The binder covered one face of a helix on a response regulator from Geminicoccus, along with the strand and loop beside it. The target sequence may be a single domain of that protein, and the binder was a 70-residue minibinder. All structures were modelled and all outcomes computed, so every effect on binding is a prediction rather than a measurement.

Target sequence: MTLGSAELVILLVEDDPIILLDTSMTLHRLGAGRVDAALTLAEAEAFVNRQRPTVAVMDIELRDGTSFPLADRLQREGTACVFTTGHGAELPIPPDLKDLPIIAKPYDPEQLLLVLKPYLDRKAS

Starting binder: SSKEEEKELEKIAKKLVKLYKKKYGEEISAEDLEKVIKQYPELFIELYKKLDEDDLARVVKKVLEEKKEQ

Modelled complex:
């Protein structure tokens, strides 16, 4: 009955190290079980090849590409996905991903928690 | 939070103090930094492995700035 019980694995894909730090520390303080960080799509893909996160929070645009193919893969594998985006980006989002939550940067890490809470709390369904 | 983990974090803190001084020219307390990084041991060990020296110094600056504002 507490937020962030053991067994939750959050994958955070973010290439800004300060945002990565701030978000990771906030999630840990709020009791997320495990937070794994990836600075690039390549690191994120390597992580996903080894194990499956419960939730993935992914910047749409990274230096090495967009996160759309990774999100599509994770969604098919049952991972809850949340996008973050810089600027009011007008990138065409693939139709099968249009309903995923999108949080505009800069964001307060607590805003991210509110979006993630149904997945962390397991009360939503 | 083994003794080995604490020793590694102490070494990381000393290295981070040196990186911070190299980038910003200020001396900072290794003890103050240890207090913060010991609250998030796995995170800071991972960041130390993944980030380059300039990004590590920026991380330390952020940690210290938030502490001052409290």
């Amino acid at each position: 009955m507490t937020l962030g019980s053991a067994e939750l694995v959050i994958l955070l894909v973010e290439d800004d190290p300060i945002i990565l730090l701030d978000t990771s520390m906030t999630l840990h303080r709020l009791g997320a079980g495990r937070v794994d960080a990836a600075l690039t799509l390549a690191e994120a893909e390597a992580f996903v090849n080894r194990q499956r996160p419960t939730v993935a929070v992914m910047d749409i645009e990274l230096r090495d590409g967009t996160s759309f193919p990774l999100a599509d893969r994770l969604q098919r594998e049952g991972t809850a996905c949340v996008f973050t985006t810089g600027h009011g980006a007008e990138l065409p989002i693939p139709p099968d991903l249009k309903d995923l939550p999108i949080i505009a940067k800069p964001y307060d890490p607590e805003q991210l928690l509110l979006v993630l809470k149904p997945y962390l709390d397991r009360k939503a369904s | 939070s083994s003794k080995e983990e604490e020793k590694e974090l102490e070494k990381i803190a000393k290295k981070l103090v040196k990186l911070y001084k190299k980038k910003y020219g200020e001396e900072i307390s290794a003890e103050d930094l240890e207090k913060v990084i010991k609250q998030y041991p796995e995170l800071f060990i991972e960041l130390y492995k993944k980030l380059d020296e300039d990004d590590l110094a920026r991380v330390v600056k952020k940690v210290l700035e938030e502490k001052k504002e409290q």

At the start, binder F44, V59 and K62 gathered around target L21, while binder Y40 and L43 lay against target S24, M25 and H28 farther along the helix. Each candidate was made by changing the running best, initially this starting binder, and was compared with it.

The predicted annotation for L43I+K50P was affinity-reducing. Both changes lay in the binder's third helix. I43 still touched target S24, but P50 gave up the lysine's hydrogen bond to the backbone of target A37 and rested on target L39. Proline and beta-branched isoleucine both suit helices less well than the residues they replaced, so either may have contributed. The starting binder was kept.

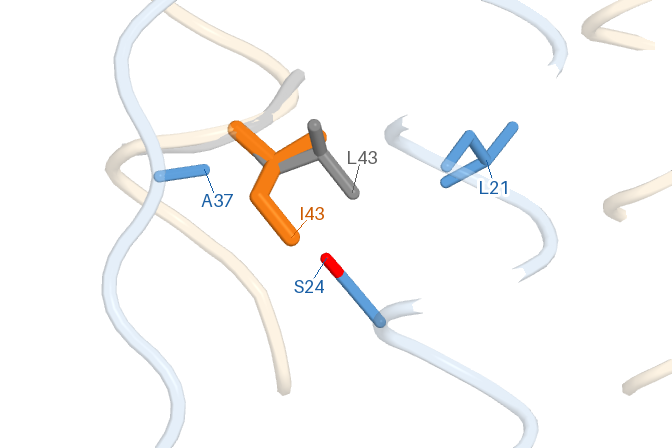
L43I near target L21, S24 and A37, with the old binder laid onto the new pose, the old side chain gray, the new one orange and target residues blue. The close-ups each come from a single predicted structure, whose polar contacts are dashed; the discussion ignores those that don't recur across predictions.

F44R+E66R was predicted to weaken binding greatly, and no reliable bound arrangement emerged. Binder F44 had rested on target L21, and E66, in the fourth helix, had sat near the like-charged target D22. Replacing a hydrophobic ring with a charge beside L21 seemed the likelier cause, though the changes were not separated. Both were dropped.

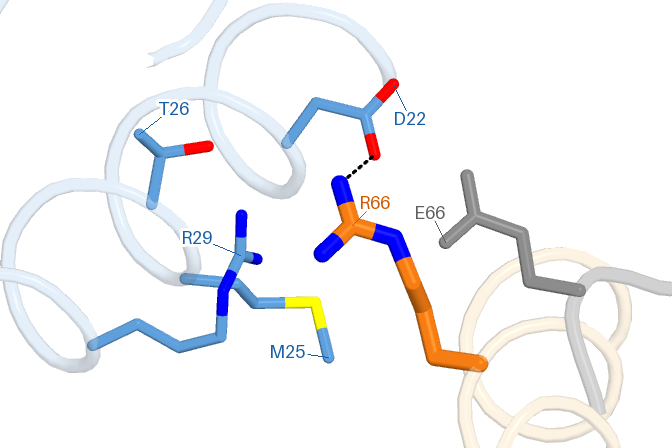
E66R with target D22, M25, T26 and R29.

Looked at E66D next, and the predicted call was enhanced binding. The shorter acid remained close to target D22, so the like-charge pairing persisted and the contacts did not explain the gain. This candidate became the running best.

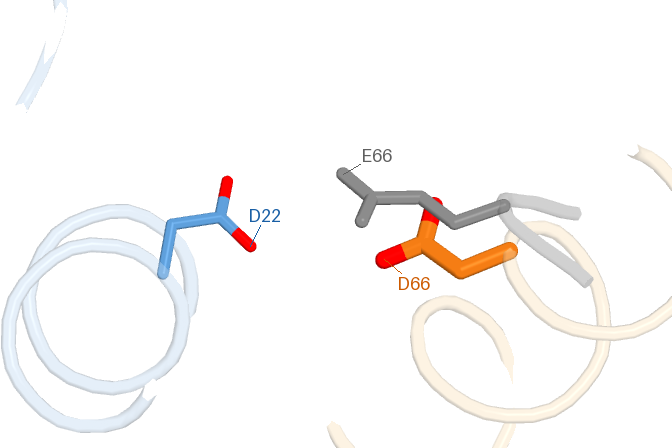
E66D beside target D22.

With K62L applied, binding was presumably much reduced. In the running best, K62 on the fourth helix lay across target I18 and L21 and formed a salt bridge with target D22. Leucine kept the hydrophobic contacts and also touched target D22 and M25, but could offer the acid no countercharge. Extra packing apparently could not replace the salt bridge, and the lysine stayed.

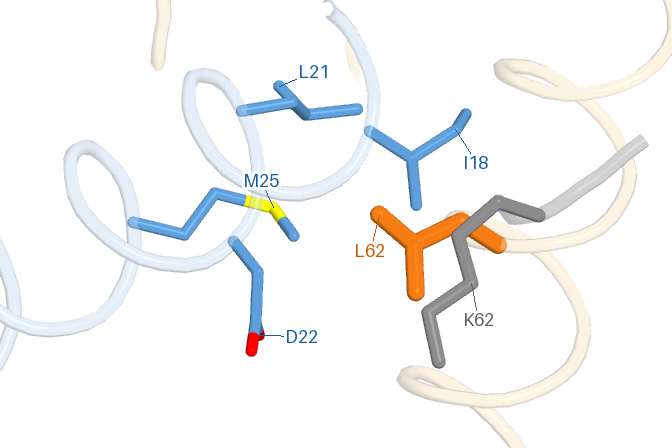
K62L with target I18, L21, D22 and M25.

E46Y+R58M was annotated as affinity-enhancing in the prediction. Binder E46, in the third helix, had hydrogen-bonded to the backbone of target A37 but sat near the acidic target D36. Tyrosine shed that repulsion, lay against target A37, L39 and E43, and hydrogen-bonded to the L39 backbone and to E43. Binder K50 also gained contact with target E43.

In the fourth helix, M58 only grazed target I18, where arginine had packed, and binder D55 eased away from target P17. The tyrosine looked the likelier source of the gain, but both changes came together and both entered the running best.

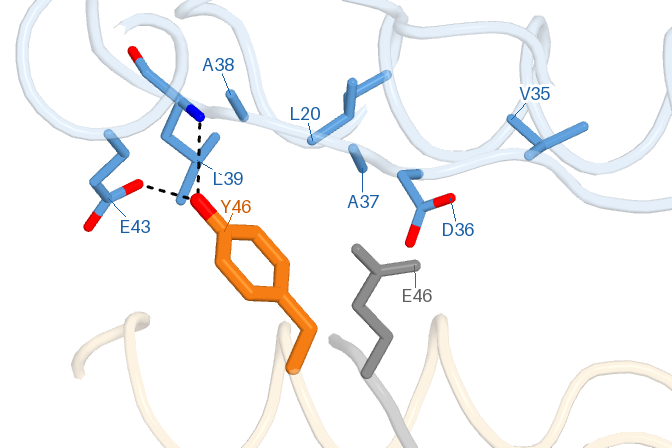
E46Y with target L20, V35, D36, A37, A38, L39 and E43.

M58L+V63I was predicted to have little effect on binding. On the fourth helix, L58 made firmer contact with target I18, while I63 brushed target L21 just as valine had. Binder D55 returned to target P17. These small additions brought no clear benefit, and the running best stood.

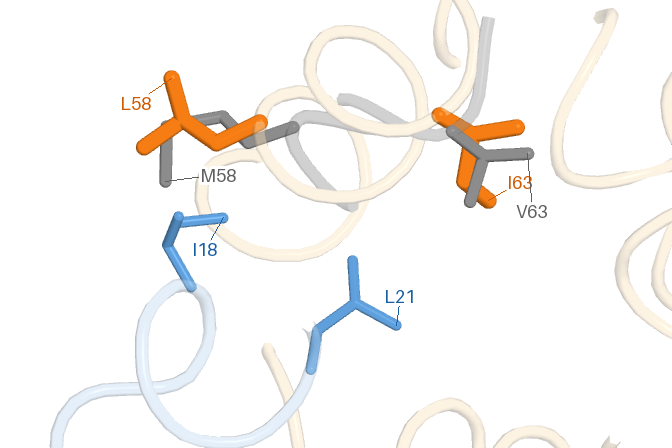
M58L and V63I with target I18 and L21.

Turned to I37L, for which the predicted call was essentially unchanged binding. This position in the binder's second helix had no lasting contact with the target as either residue, consistent with a mild swap away from the interface. Binder D55 again settled on target P17, and the change was not kept.

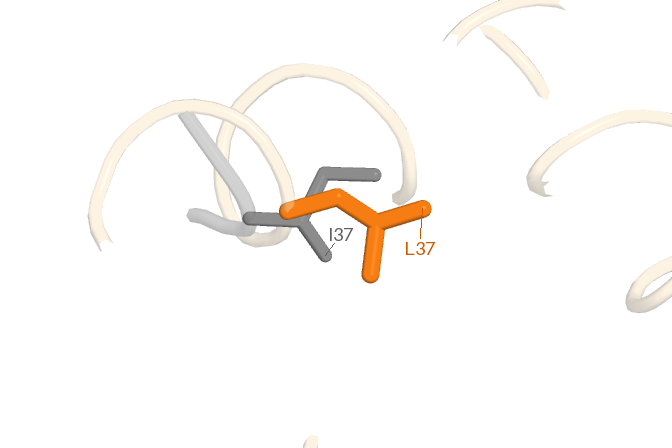
I37L, with no target residue near enough to be drawn.

With Y40R+F44L applied, binding was expected to fall sharply, and the model could not place the binder with confidence. Y40, in a binder loop, had covered target M25 and H28, and F44 had covered target L21. Both aromatic rings went at once, so the loss could not be assigned to either. The pair was discarded.

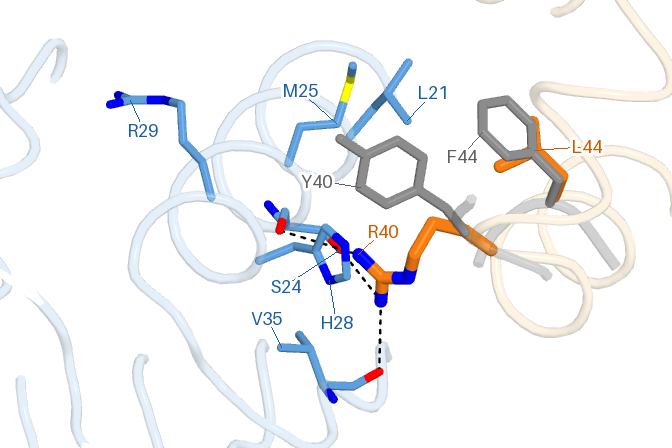
Y40R and F44L with target L21, S24, M25, H28, R29 and V35.

The computed annotation for Y46E+L47F was affinity-reducing. Glutamate at binder position 46 went back beside target D36 and regained the bond to the target A37 backbone, giving up the tyrosine's contacts with target L39 and E43. Next door, F47 pressed on target L20 and L21, which leucine had only skimmed. Any benefit from that packing seemed to be outweighed by losing the tyrosine, and the running best was retained.

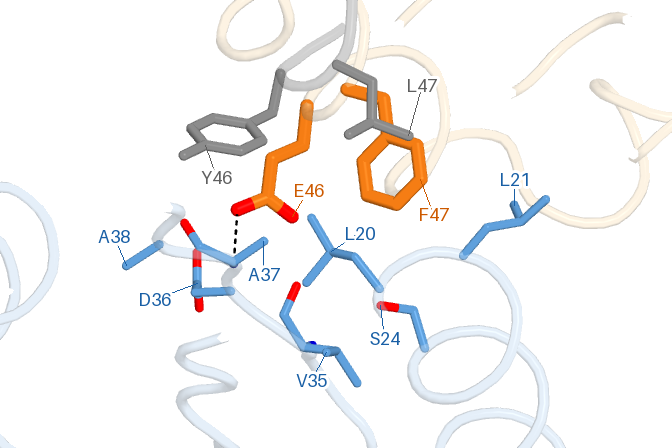
Y46E and L47F with target L20, L21, S24, V35, D36, A37 and A38.

Y46F+K50Q was predicted to weaken binding. Binder F46 still lay on target A37 and L39 but, lacking a hydroxyl, made neither of the tyrosine's hydrogen bonds. Binder Q50 stayed on target L39 but lost the lysine's salt bridge with target E43. The result suggested that polar contacts mattered here, without showing which mattered more. Neither change was adopted.

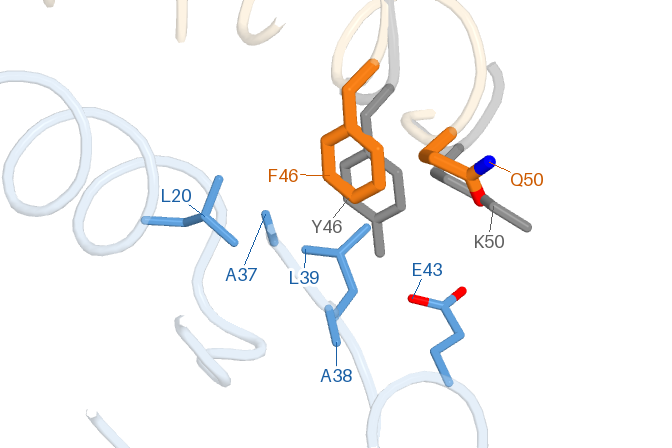
Y46F and K50Q with target L20, A37, A38, L39 and E43.

Looked at L43S, and the predicted call was greatly reduced binding, with no dependable model of the complex. Binder L43 had been lying against target L21 and S24. A small polar serine probably left that space unfilled, and as a lone change it pointed directly to the importance of this position. Leucine was retained.

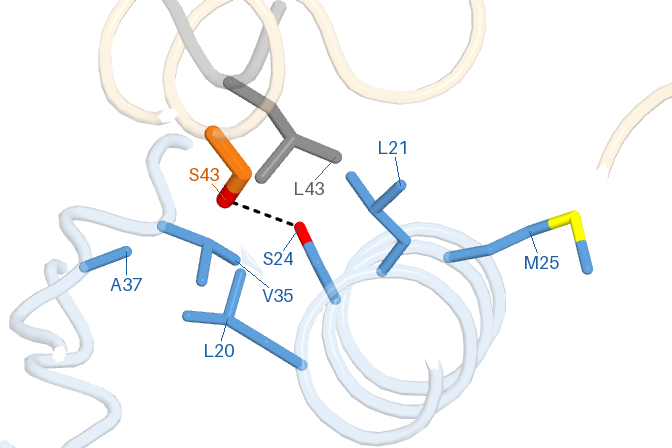
L43S with target L20, L21, S24, M25, V35 and A37.

With M58G+D66N applied, binding was presumably maintained. Binder G58 remained marginal to target I18, suggesting that the methionine side chain had added little. Binder N66 turned the like-charge pairing with target D22 into a hydrogen bond. Either both effects were small, or a gain there offset the cost of glycine in a helix. The running best did not change.

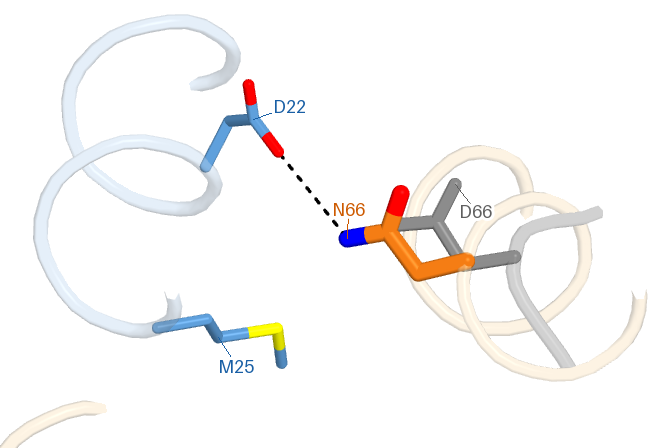
D66N with target D22 and M25.

Y40K was annotated as strongly affinity-reducing in the prediction. The lysine in the binder loop still touched target M25 and H28 and even added a hydrogen bond to the backbone of target V35, so the contacts alone did not account for the drop. A flexible, charged chain may have covered this surface less well than a flat aromatic ring. Tyrosine stayed.

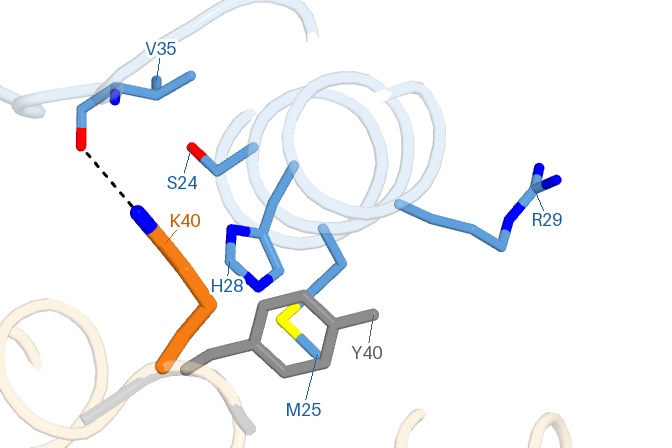
Y40K with target S24, M25, H28, R29 and V35.

M58L+V63D was predicted to weaken binding severely. Binder L58 only grazed target I18, and D63 traded valine's light touch on target L21 for one on target M25. Since M58L had been tolerated alongside V63I, suspicion fell on the aspartate, which put a charge among hydrophobic side chains and is poorly suited to a helix. The candidate was set aside.

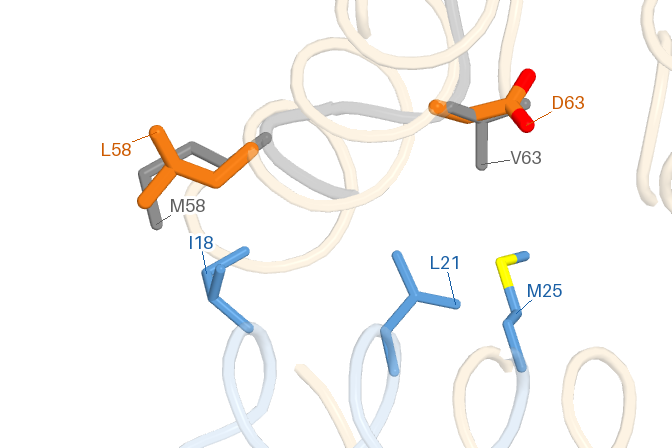
V63D and M58L with target I18, L21 and M25.

Examined E42D+L43Q, and the predicted call was much weaker binding. In the binder's third helix, D42 gained a salt bridge with target R34 while remaining near target D36. Binder Q43 kept target S24 and hydrogen-bonded to the target V35 backbone, but let go of target L21, as did binder K62. As with serine, a polar residue at position 43 seemed a poor substitute for leucine. The pair was not carried forward.

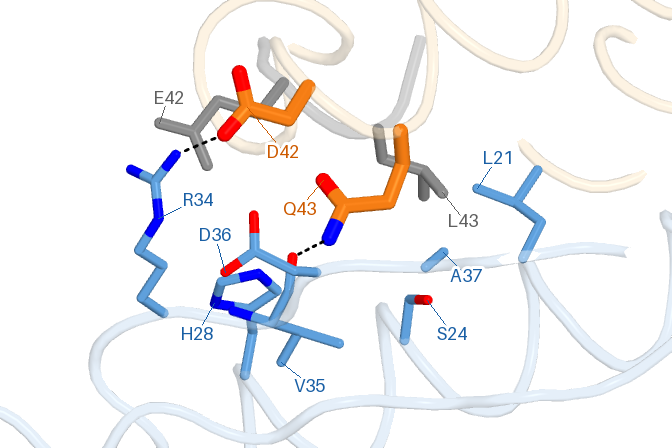
L43Q and E42D with target L21, S24, H28, R34, V35, D36 and A37.

With Y46H+L47A applied, binding was expected to be far weaker, and no trustworthy placement was found. Histidine may have been too short to reproduce the bonds from binder Y46 to target L39 and E43, while alanine removed most of a side chain bordering target L20 and L21. Their separate effects were unknown, and both were rejected.

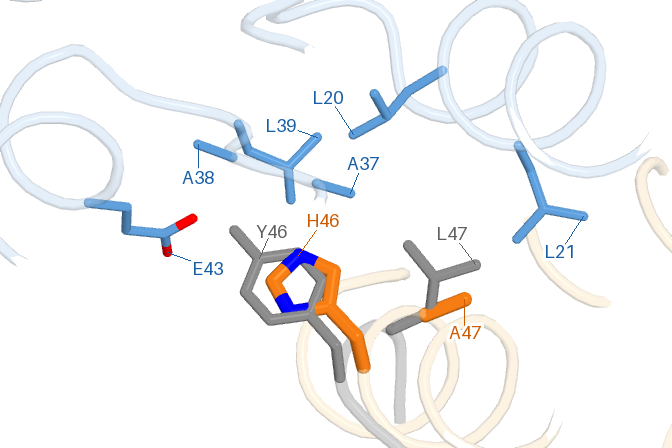
Y46H and L47A with target L20, L21, A37, A38, L39 and E43.

The predicted annotation for L43F+F44L was strongly affinity-reducing, again without a credible bound structure. The changes exchanged the binder's neighbouring leucine and phenylalanine, which had covered target L21 and S24. Overall hydrophobicity was unchanged, suggesting that the shape at each position mattered. The original order was kept.

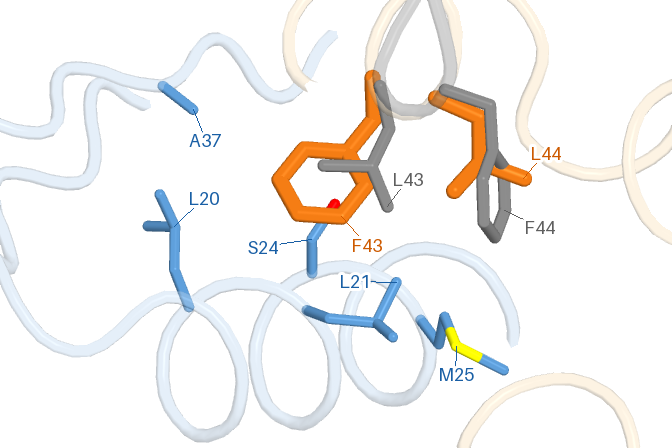
L43F and F44L with target L20, L21, S24, M25 and A37.

E42D+K62R was predicted to improve binding. Binder D42 made no persistent target contact, ending the glutamate's proximity to target D36. Binder R62 preserved the lysine's packing on target I18 and L21 and its salt bridge with target D22, and now packed against D22 too. Binder D66 no longer sat close to that acid, instead touching target M25 and forming a salt bridge with target R29. Better charge matching plausibly explained the gain, though neither change was isolated. Both joined the running best.

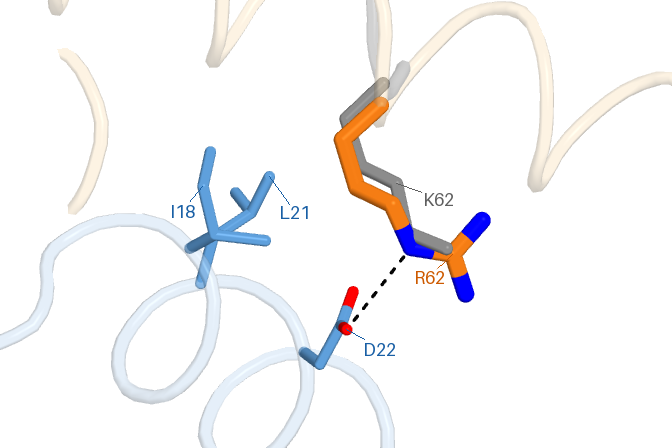
K62R with target I18, L21 and D22.

Looked at Y40V+D55E, and the predicted call was sharply reduced binding. Binder V40 only brushed target S24 and H28, leaving the tyrosine's place on target M25. In the fourth helix, E55 lost the aspartate's faint contact with target P17. Binder L43 shifted from target S24 to L21, and binder V59 came off L21. Given the Y40K result, the missing ring was the more probable cause, and the running best stood.

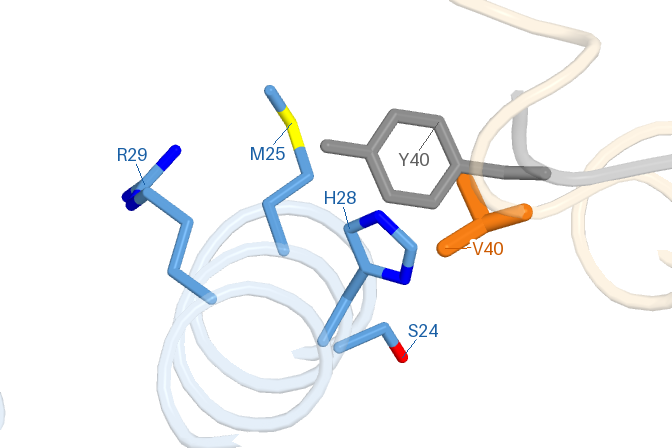
Y40V with target S24, M25, H28 and R29.

The best design overall carried E42D+E46Y+R58M+K62R+E66D. It was predicted to bind far better than the starting binder, and its interface was modelled with confidence.

Final binder: SSKEEEKELEKIAKKLVKLYKKKYGEEISAEDLEKVIKQYPDLFIYLYKKLDEDDLAMVVKRVLEDKKEQ

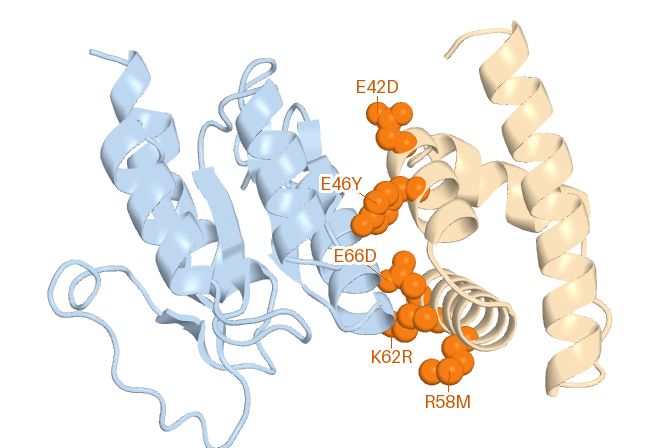
The whole final complex, with the target pale blue, the binder pale orange and side chains that differ from the start as orange spheres.

The predictions favored a closely fitted hydrophobic cover over the target helix. That meant tyrosine at binder position 40 against target M25 and H28, leucine at 43 by target S24, and phenylalanine at 44 on target L21, supported by the valines at 59 and 63. The evidence was most direct for positions 40 and 43, since 44 was never changed alone.

Around that centre, the predictions favored polar partners for the target's acids. Binder position 62 called for a long, positively charged side chain that could lie over target I18 and L21 and pair with D22. Tyrosine at 46 and lysine at 50 together served target L39 and E43. Aspartate was preferred to glutamate at 66 and ended up paired with target R29, while binder position 58 and the mild swap at 37 appeared forgiving.

The modelled results argued against losing the ring at binder position 40, putting polar or charged residues at 43, 44 or 63, exchanging the shapes at 43 and 44, removing the charge at 62, or returning an acid to 46 beside target D36. New hydrogen bonds at the rim did not rescue candidates that gave up the central hydrophobic side chains.